The target, a cupin from Croceicoccus: MVVVSESDVMVREPPPHGAIGMSTAYRISDAAPQPRTMEFRRRVLDVGAAIGEHPISHDEVYYVTAGEGVVISDGVEAALKPGMAAYLYEGAVVGMRQTGDAPLSIIIAYPVAAK

The starting nanobody: QVQLQESGGGLVQAGGSLRLSCAVSGITFSTLNMYWYRQAPGKQRELVAIITKKGVANYADSAKGRFTISRDNTKNTVYLQMDNLKPEDTAVYYCNAFGGGAFYWGQGTQVTVSS

Computed backbone of the complex, before any changes:
Amino acid sequence: MVVVSESDVMVREPPPHGAIGMSTAYRISDAAPQPRTMEFRRRVLDVGAAIGEHPISHDEVYYVTAGEGVVISDGVEAALKPGMAAYLYEGAVVGMRQTGDAPLSIIIAYPVAAK
Amino acid sequence: QVQLQESGGGLVQAGGSLRLSCAVSGITFSTLNMYWYRQAPGKQRELVAIITKKGVANYADSAKGRFTISRDNTKNTVYLQMDNLKPEDTAVYYCNAFGGGAFYWGQGTQVTVSS
Repeated sequence: MVVVSESDVMVREPPPHGAIGMSTAYRISDAAPQPRTMEFRRRVLDVGAAIGEHPISHDEVYYVTAGEGVVISDGVEAALKPGMAAYLYEGAVVGMRQTGDAPLSIIIAYPVAAK
Repeated sequence: QVQLQESGGGLVQAGGSLRLSCAVSGITFSTLNMYWYRQAPGKQRELVAIITKKGVANYADSAKGRFTISRDNTKNTVYLQMDNLKPEDTAVYYCNAFGGGAFYWGQGTQVTVSS
């Protein structure tokens, strides 16, 4: 069992995938030893920030814990607010935009290939 | 009926400048987050610039230092000033808005940069 405080894995960085603005990443699953079979992260997008549209190589979940945003999947847009999640399918072109007056906090979870 | 109408596209030589405009009608403009996207032939659509309803502006790395997004709430218009244009900037540019839980797209304006 590995127990993680997210404050120990905090990184200030641009959002991934050719993104816009800045974010705070909490790379929670990085504390687990390799090999591991899933990733679990929290990311806070600043006001006016976005994760760039990119193809995903696995199924993925975005779950909103605070703020508001828009998820994009294959050009289809959906608004997300706290308590909402998007289940995203392998092969989709996916992005996320912060849209409300406050930073957008999302939990990101996805499987990794077992090796 | 909400309408987004882009204008200001055209043919320009490399190193030149263009100013794109997007006029918005049928909705309260001051409540909208405004976005510029572009799509080149055979490529994925990419987000170029964001300006939030509170005036926070952010840019993709490809646009930083060359493009400026602005808004004029008295004219219900968002602008993209594009300076030092390159052939790689050739694309259809789309205005996008988000507000009141809904998304709106313009029809696009062609920008062509010759060498």

The site combined target strands bearing Val70, Glu77 and Arg97 with loops bearing Ile20, Gly48, Glu53, Thr99 and Asp101. The nanobody met it with all three CDR loops and part of its framework. Residues are numbered sequentially along each chain, without an antibody scheme, and all mutations are the binder's. None of these binders was made or assayed; structures and binding effects alike are predictions.

## Trial 1

Tyr35Trp changed a contact with target Arg97, Ile50Met one with target Ile20 and Gly48, and Lys53Arg a salt bridge to target Asp101; Ala102Ser changed a residue without steady contacts. Together they were predicted to boost binding and became the running best. The old contacts survived, and Trp35 also reached target Thr99, so its broader ring may have contributed.

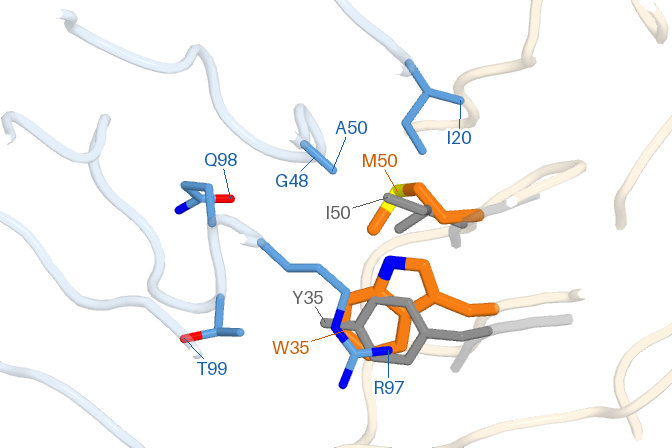
Tyr35Trp and Ile50Met (old side chains gray, new orange) near target Ile20, Gly48, Arg97 and Thr99 (blue). Only one of the repeated predictions is pictured each time, with dashes for its possible hydrogen bonds; the text follows the consensus of the predictions, so the two can differ.

## Trial 2

Trp35Asn replaced the ring lying against target Arg97 and Thr99, and Tyr59Ile a residue grazing target Ile20 and Gly21. Predicted binding diminished. Asn35 scarcely reached target Arg97, which also lost its hydrogen bond to binder Asn96; the small amide probably left that space underfilled.

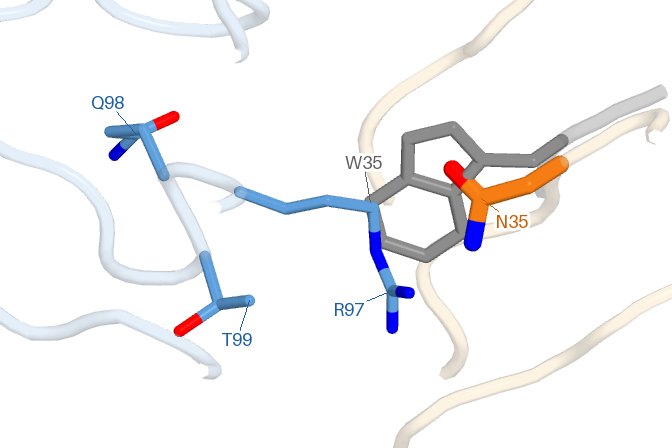
Trp35Asn beside target Arg97, Gln98 and Thr99.

## Trial 3

Trp35Asp and Asn96Asp put acids in place of two partners of target Arg97. Met50Leu altered a contact with target Ile20 and Gly48, and Phe103His one with target Val70, Glu77 and Ala78. The set was predicted to diminish binding greatly. No reliable pose emerged to explain why, but offering the arginine opposite charges was evidently not enough.

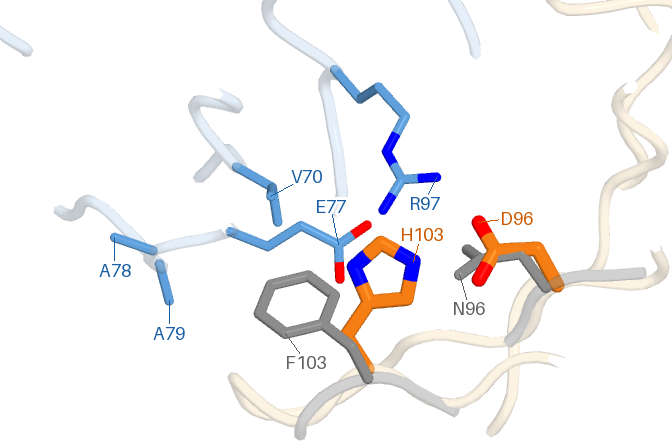
Phe103His and Asn96Asp, overlaid on the earlier pose, near target Val70, Glu77 and Arg97.

## Trial 4

Met50Ile restored the original residue beside target Ile20 and Gly48, while Phe98Asn removed a ring resting on target Val70 and Thr99. Modelled binding diminished sharply. The binder could not be placed with confidence, leaving the cause open.

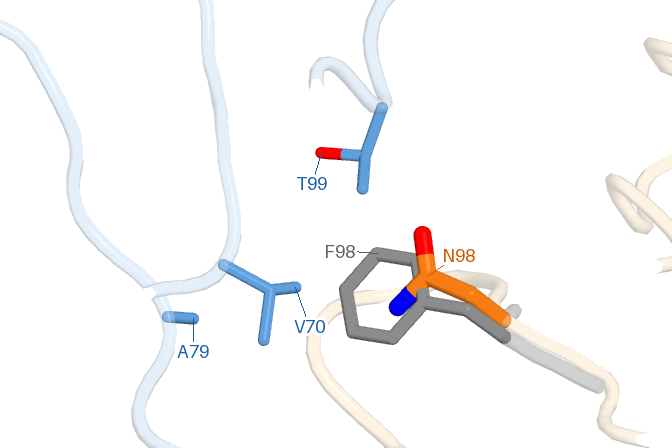
Phe98Asn near target Val70, Ala79 and Thr99.

## Trial 5

Asn58Leu removed an amide that touched target Ile20 and Gly21 and hydrogen-bonded to the target Gly48 backbone. Phe103Arg replaced the ring on target Val70, Glu77 and Ala78. The pair was predicted to diminish binding. The pose changed, with Leu58 against target Tyr89 and Arg103 bonded to the target Gly91 backbone, suggesting that one or both original residues helped orient the binder.

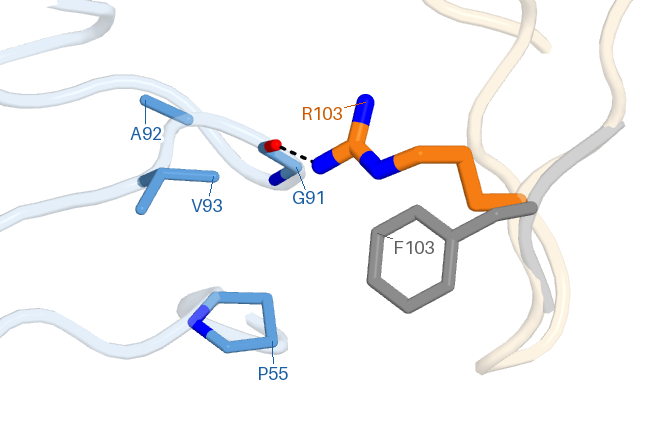
Phe103Arg, with the old binder overlaid on the new pose, near target Pro55, Gly91 and Val93.

## Trial 6

Phe29Ser changed a residue without steady contacts, Trp35Tyr shrank the ring on target Arg97 and Thr99, and Asn58Met removed the amide bonded to target Gly48. Binding was predicted to diminish severely. Without a dependable pose, the loss could not be traced to any one mutation.

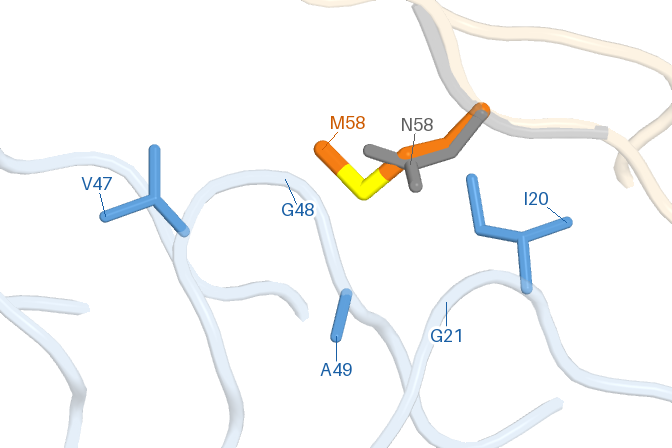
Asn58Met, overlaid on the earlier pose, near target Ile20, Gly21 and Gly48.

## Trial 7

Asn33Gln lengthened an amide bonded to the target Thr99 backbone. It came with Tyr59Phe, at a residue grazing target Ile20 and Gly21, and Gly101Asn, at one with no steady partner. This design was predicted to boost binding and became the running best. Gln33 only brushed target Gln98, Thr99 and Gly100, while Trp35 gained target Ala50 and Met50 lost target Ile20. These mixed shifts did not clearly explain the gain.

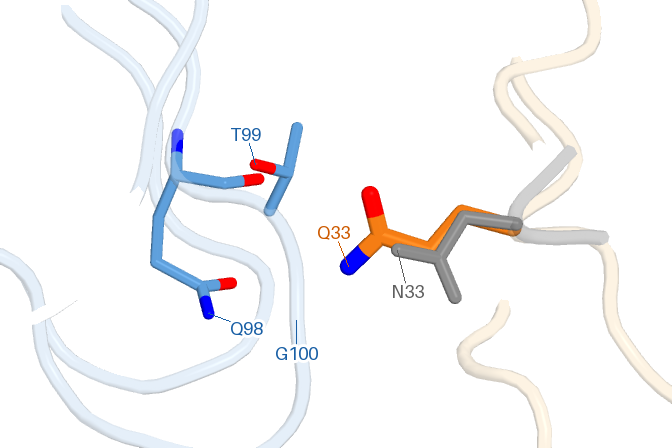
Asn33Gln beside target Gln98, Thr99 and Gly100.

## Trial 8

Trp35Phe reduced the ring on target Ala50 and Arg97, Met50Phe replaced the chain on target Gly48, and Phe59Leu altered a faint contact with target Ala19 and Ile20. The combination greatly diminished predicted binding and gave no trustworthy pose. A rigid ring may fit poorly where methionine could bend, though the smaller ring at 35 was equally suspect.

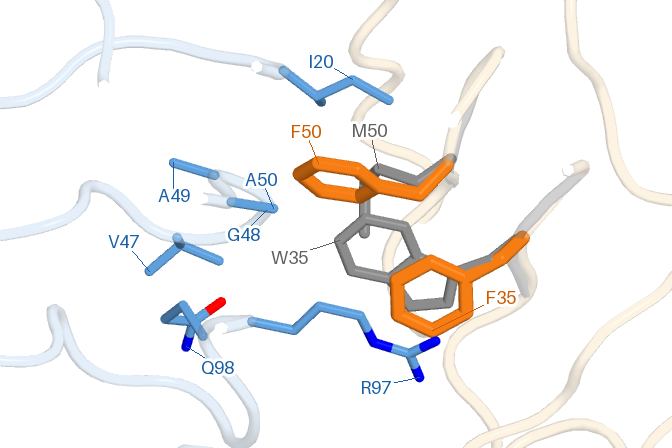
Trp35Phe and Met50Phe, overlaid on the earlier pose, near target Gly48, Ala50 and Arg97.

## Trial 9

Phe59Trp enlarged the residue skimming target Ala19 and Ile20, and Phe98Leu replaced the ring on target Val70 and Thr99. Computed binding diminished markedly. Leu98 kept only target Thr99, Trp59 remained peripheral, and Trp35 traded target Ala50 for Thr99. A shift in how Trp35 sat may have mattered, but the contacts gave no firm explanation.

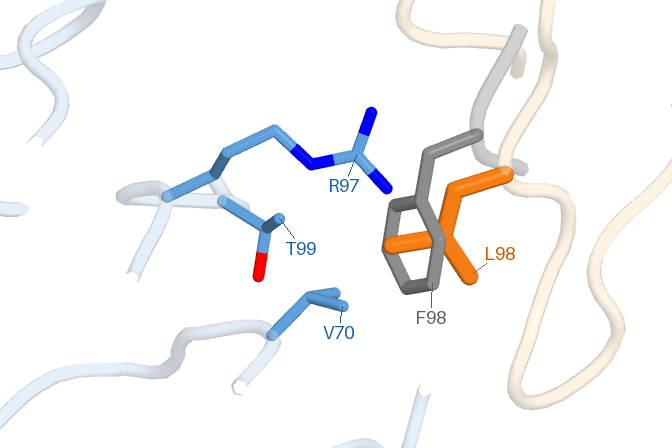
Phe98Leu near target Val70, Arg97 and Thr99.

## Trial 10

Gln33Ile changed a light contact with target Gln98, Thr99 and Gly100, while Trp35Gln removed the ring on target Ala50 and Arg97. They were predicted to diminish binding greatly. No convincing pose was found; plausibly, glutamine could not replace the broad packing face of tryptophan.

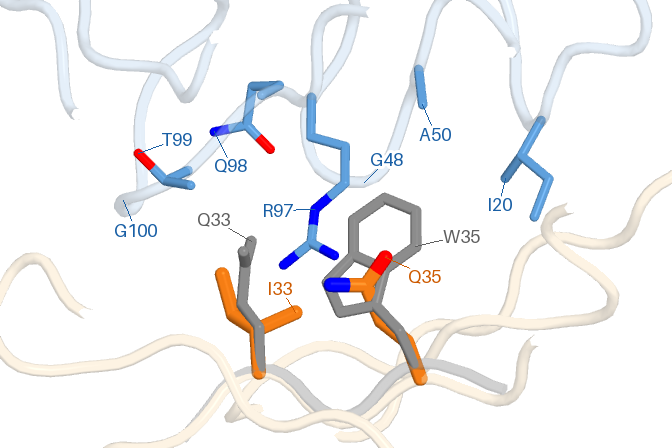
Trp35Gln and Gln33Ile, overlaid on the earlier pose, near target Ala50, Arg97 and Thr99.

## Trial 11

Phe29Ser removed a ring with no steady contact, and Phe98Ser the ring on target Val70 and Thr99. The pair was predicted to boost binding greatly and became the running best. Ser98 hydrogen-bonded to target Arg97, which lost its bond to binder Asn96, and still touched target Thr99. Binder Trp35, Tyr37 and Leu47 gained packing against target Gly48, Arg97 and Ala19, respectively. A very small polar residue may have let this face settle closer, although Phe29Ser could also have contributed.

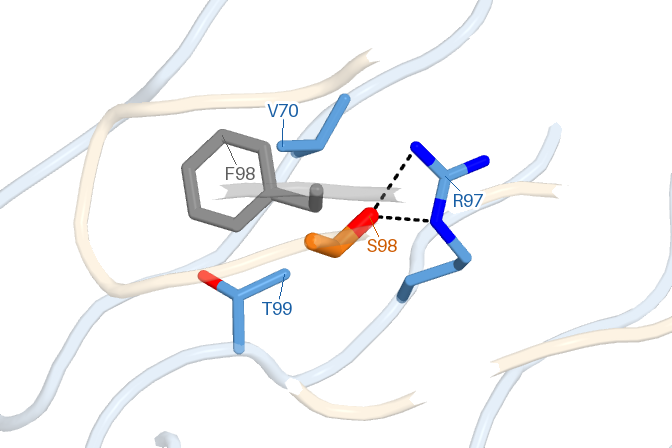
Phe98Ser near target Val70, Arg97 and Thr99.

## Trial 12

Gln33Lys replaced an amide now bonded to target Gln98, and Met50Gln made the contact with target Gly48 polar. Gly99Leu added a side chain where the backbone bonded to target Thr99. Predicted binding diminished steeply. No pose was reliable, so crowding in CDR3 was only one possible cause.

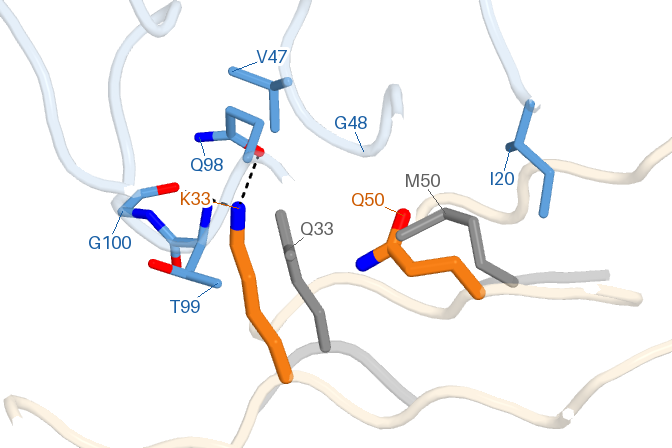
Gln33Lys and Met50Gln near target Gly48, Gln98 and Thr99.

## Trial 13

Trp35Tyr changed the ring spanning target Gly48, Ala50 and Arg97, and Gly99Asn a glycine bonded to target Thr99. Binding was predicted to diminish greatly. Tyr35 kept target Arg97 and bonded to the target Gln98 backbone but lost the loop contacts, while Asn99 had no steady partner. New hydrogen bonds apparently could not make up for these losses.

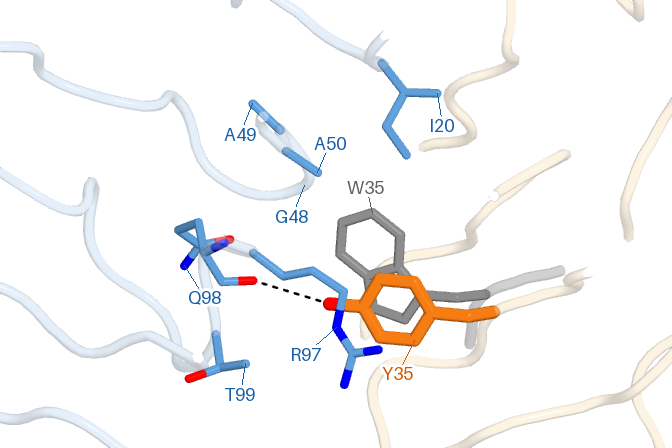
Trp35Tyr near target Gly48, Ala50, Arg97 and Gln98.

## Trial 14

Arg53Leu removed the salt bridge to target Asp101, Asn96Arg enlarged a residue grazing target Glu77 and Arg97, and Gly100Tyr replaced another glycine bonded to target Thr99. Modelled binding diminished sharply, and the binder's placement was uncertain. Lost charge pairing, repulsion from target Arg97 and loop crowding were all plausible causes.

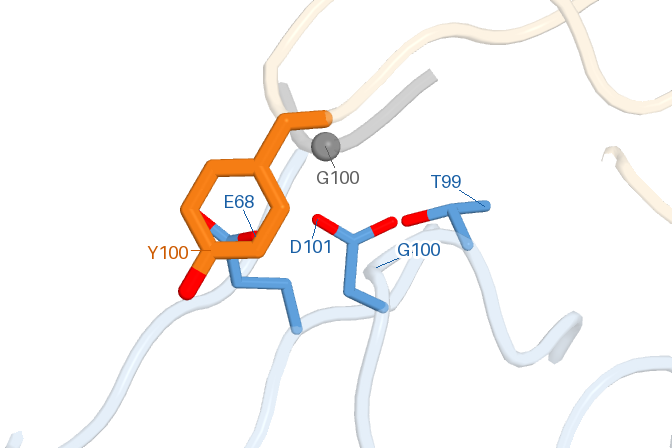
Gly100Tyr, overlaid on the earlier pose, near target Glu68, Thr99 and Asp101.

## Trial 15

Trp35Tyr and Met50Ile restored two starting residues, the first at the contact with target Gly48, Ala50 and Arg97, the second beside target Gly48. The reversal was predicted to diminish binding greatly. Tyr35 again bonded to target Gln98 and Ile50 regained target Ile20, but Tyr35 and Leu47 both lost target Ala50. The same losses had appeared in trial 13, suggesting that tryptophan helped seat the binder against this loop.

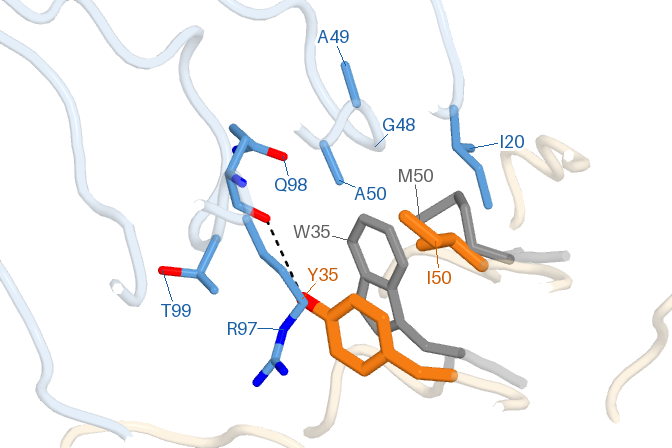
Trp35Tyr and Met50Ile near target Ile20, Gly48, Ala50 and Arg97.

## Trial 16

Asn96Arg altered a light contact with target Glu77 and Arg97, and Ser98Asp the hydroxyl bonded to that arginine. Gly99Asn replaced a glycine bonded to target Thr99, and Asn101Gln a residue brushing target Ala79. Predicted binding diminished heavily. Arg96 and Asp98 formed salt bridges with target Glu77 and Arg97, respectively, but Arg96 also lay close to the target arginine's like charge. That repulsion and the loss of the CDR3 backbone bonds to target Thr99 probably outweighed the bridges.

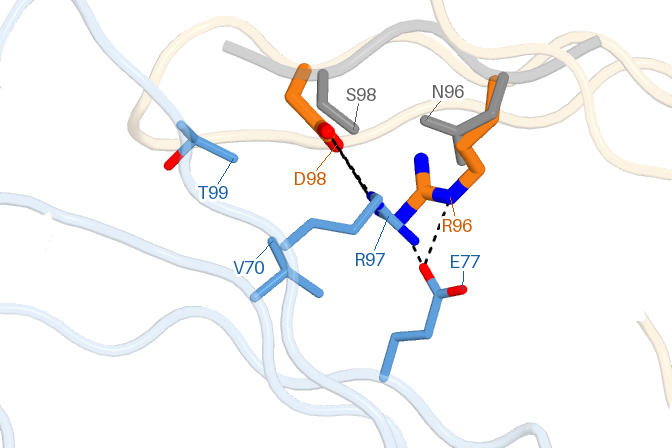
Ser98Asp and Asn96Arg near target Glu77, Arg97 and Thr99.

## Trial 17

Asn96Gln lengthened the amide near target Glu77 and Arg97, Gly100Asp replaced a glycine bonded to target Thr99, and Phe103Leu removed the ring on target Val70, Glu77 and Ala78. These mutations were predicted to diminish binding. Gln96 took over from Ser98 in bonding to target Arg97, Asp100 made no steady contact, and Leu103 lost target Ala78. The net effect was probably a looser CDR3.

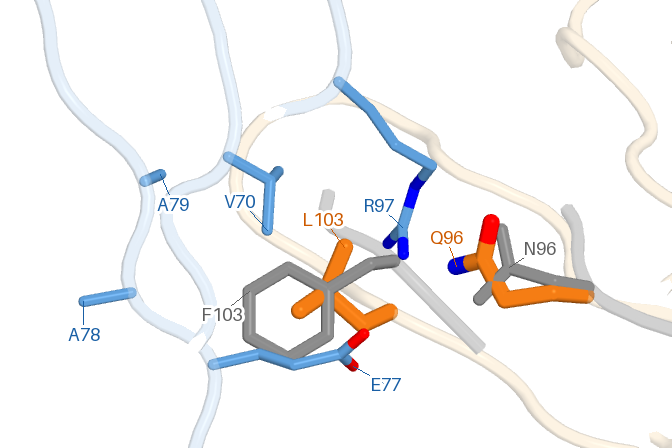
Phe103Leu and Asn96Gln near target Val70, Glu77, Ala78 and Arg97.

## Trial 18

Asn96Gly removed the side chain grazing target Glu77 and Arg97, and Ser98Thr added a methyl to the residue bonded to that arginine. Binding was predicted to diminish greatly. Gly96 had no steady contact, and Thr98 touched target Thr99 without bonding to the arginine; binder Gly100 also lost its backbone bond. Branching may have misplaced the hydroxyl, or the new glycine may have loosened the loop.

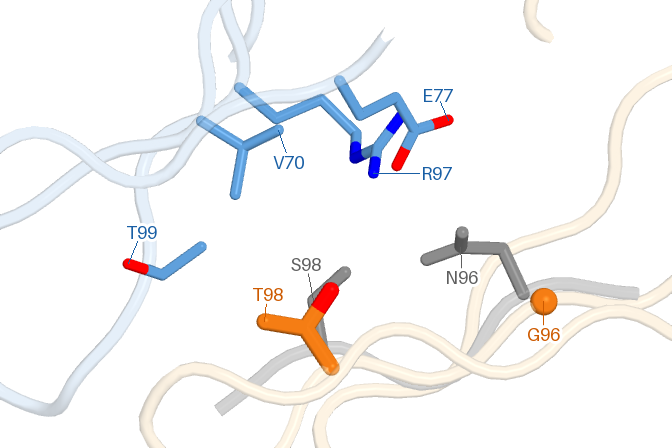
Ser98Thr and Asn96Gly near target Glu77, Arg97 and Thr99.

## The resulting design

The best design came from trial 11 and was predicted to boost binding greatly over the start. It carried Phe29Ser, Asn33Gln, Tyr35Trp, Ile50Met, Lys53Arg, Tyr59Phe, Phe98Ser, Gly101Asn and Ala102Ser.

Its sequence: QVQLQESGGGLVQAGGSLRLSCAVSGITSSTLQMWWYRQAPGKQRELVAMITRKGVANFADSAKGRFTISRDNTKNTVYLQMDNLKPEDTAVYYCNASGGNSFYWGQGTQVTVSS

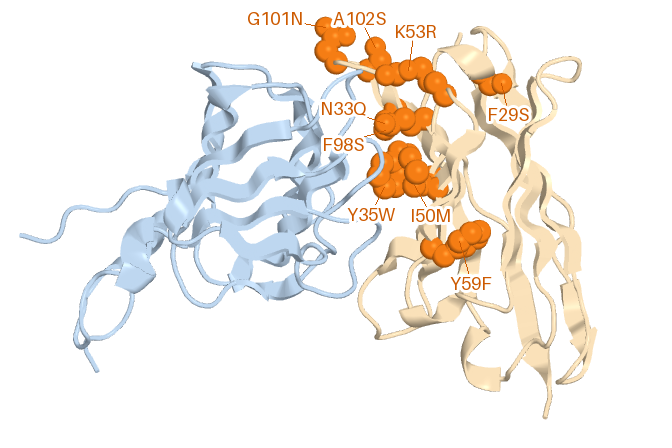
The final complex, with the target pale blue, the binder pale orange and side chains that differ from the start as orange spheres.

The predictions favored surrounding target Arg97 with a broad tryptophan at binder position 35, a hydrogen-bonding tyrosine at 37 and a small serine at 98. They also favored glycines at 99 and 100, whose backbones held target Thr99. Binder Leu47, a flexible Met50 and the Asn58 amide covered the target loops around Ile20 and Gly48, while the Phe103 ring covered target Val70. Polar contacts completed the interface: binder Gln33 with target Gln98, binder Arg53 with target Asp101, binder Arg45 with target Glu53 and Glu77, and binder Trp105 with that same Glu77.

Mutations always came in groups, so single-position preferences remain inferences, and the framework contacts were never varied. Within those limits, the predictions argued against shrinking binder Trp35, replacing Asn58 or Phe103, adding side chains at 99 or 100, and placing new charges beside target Arg97.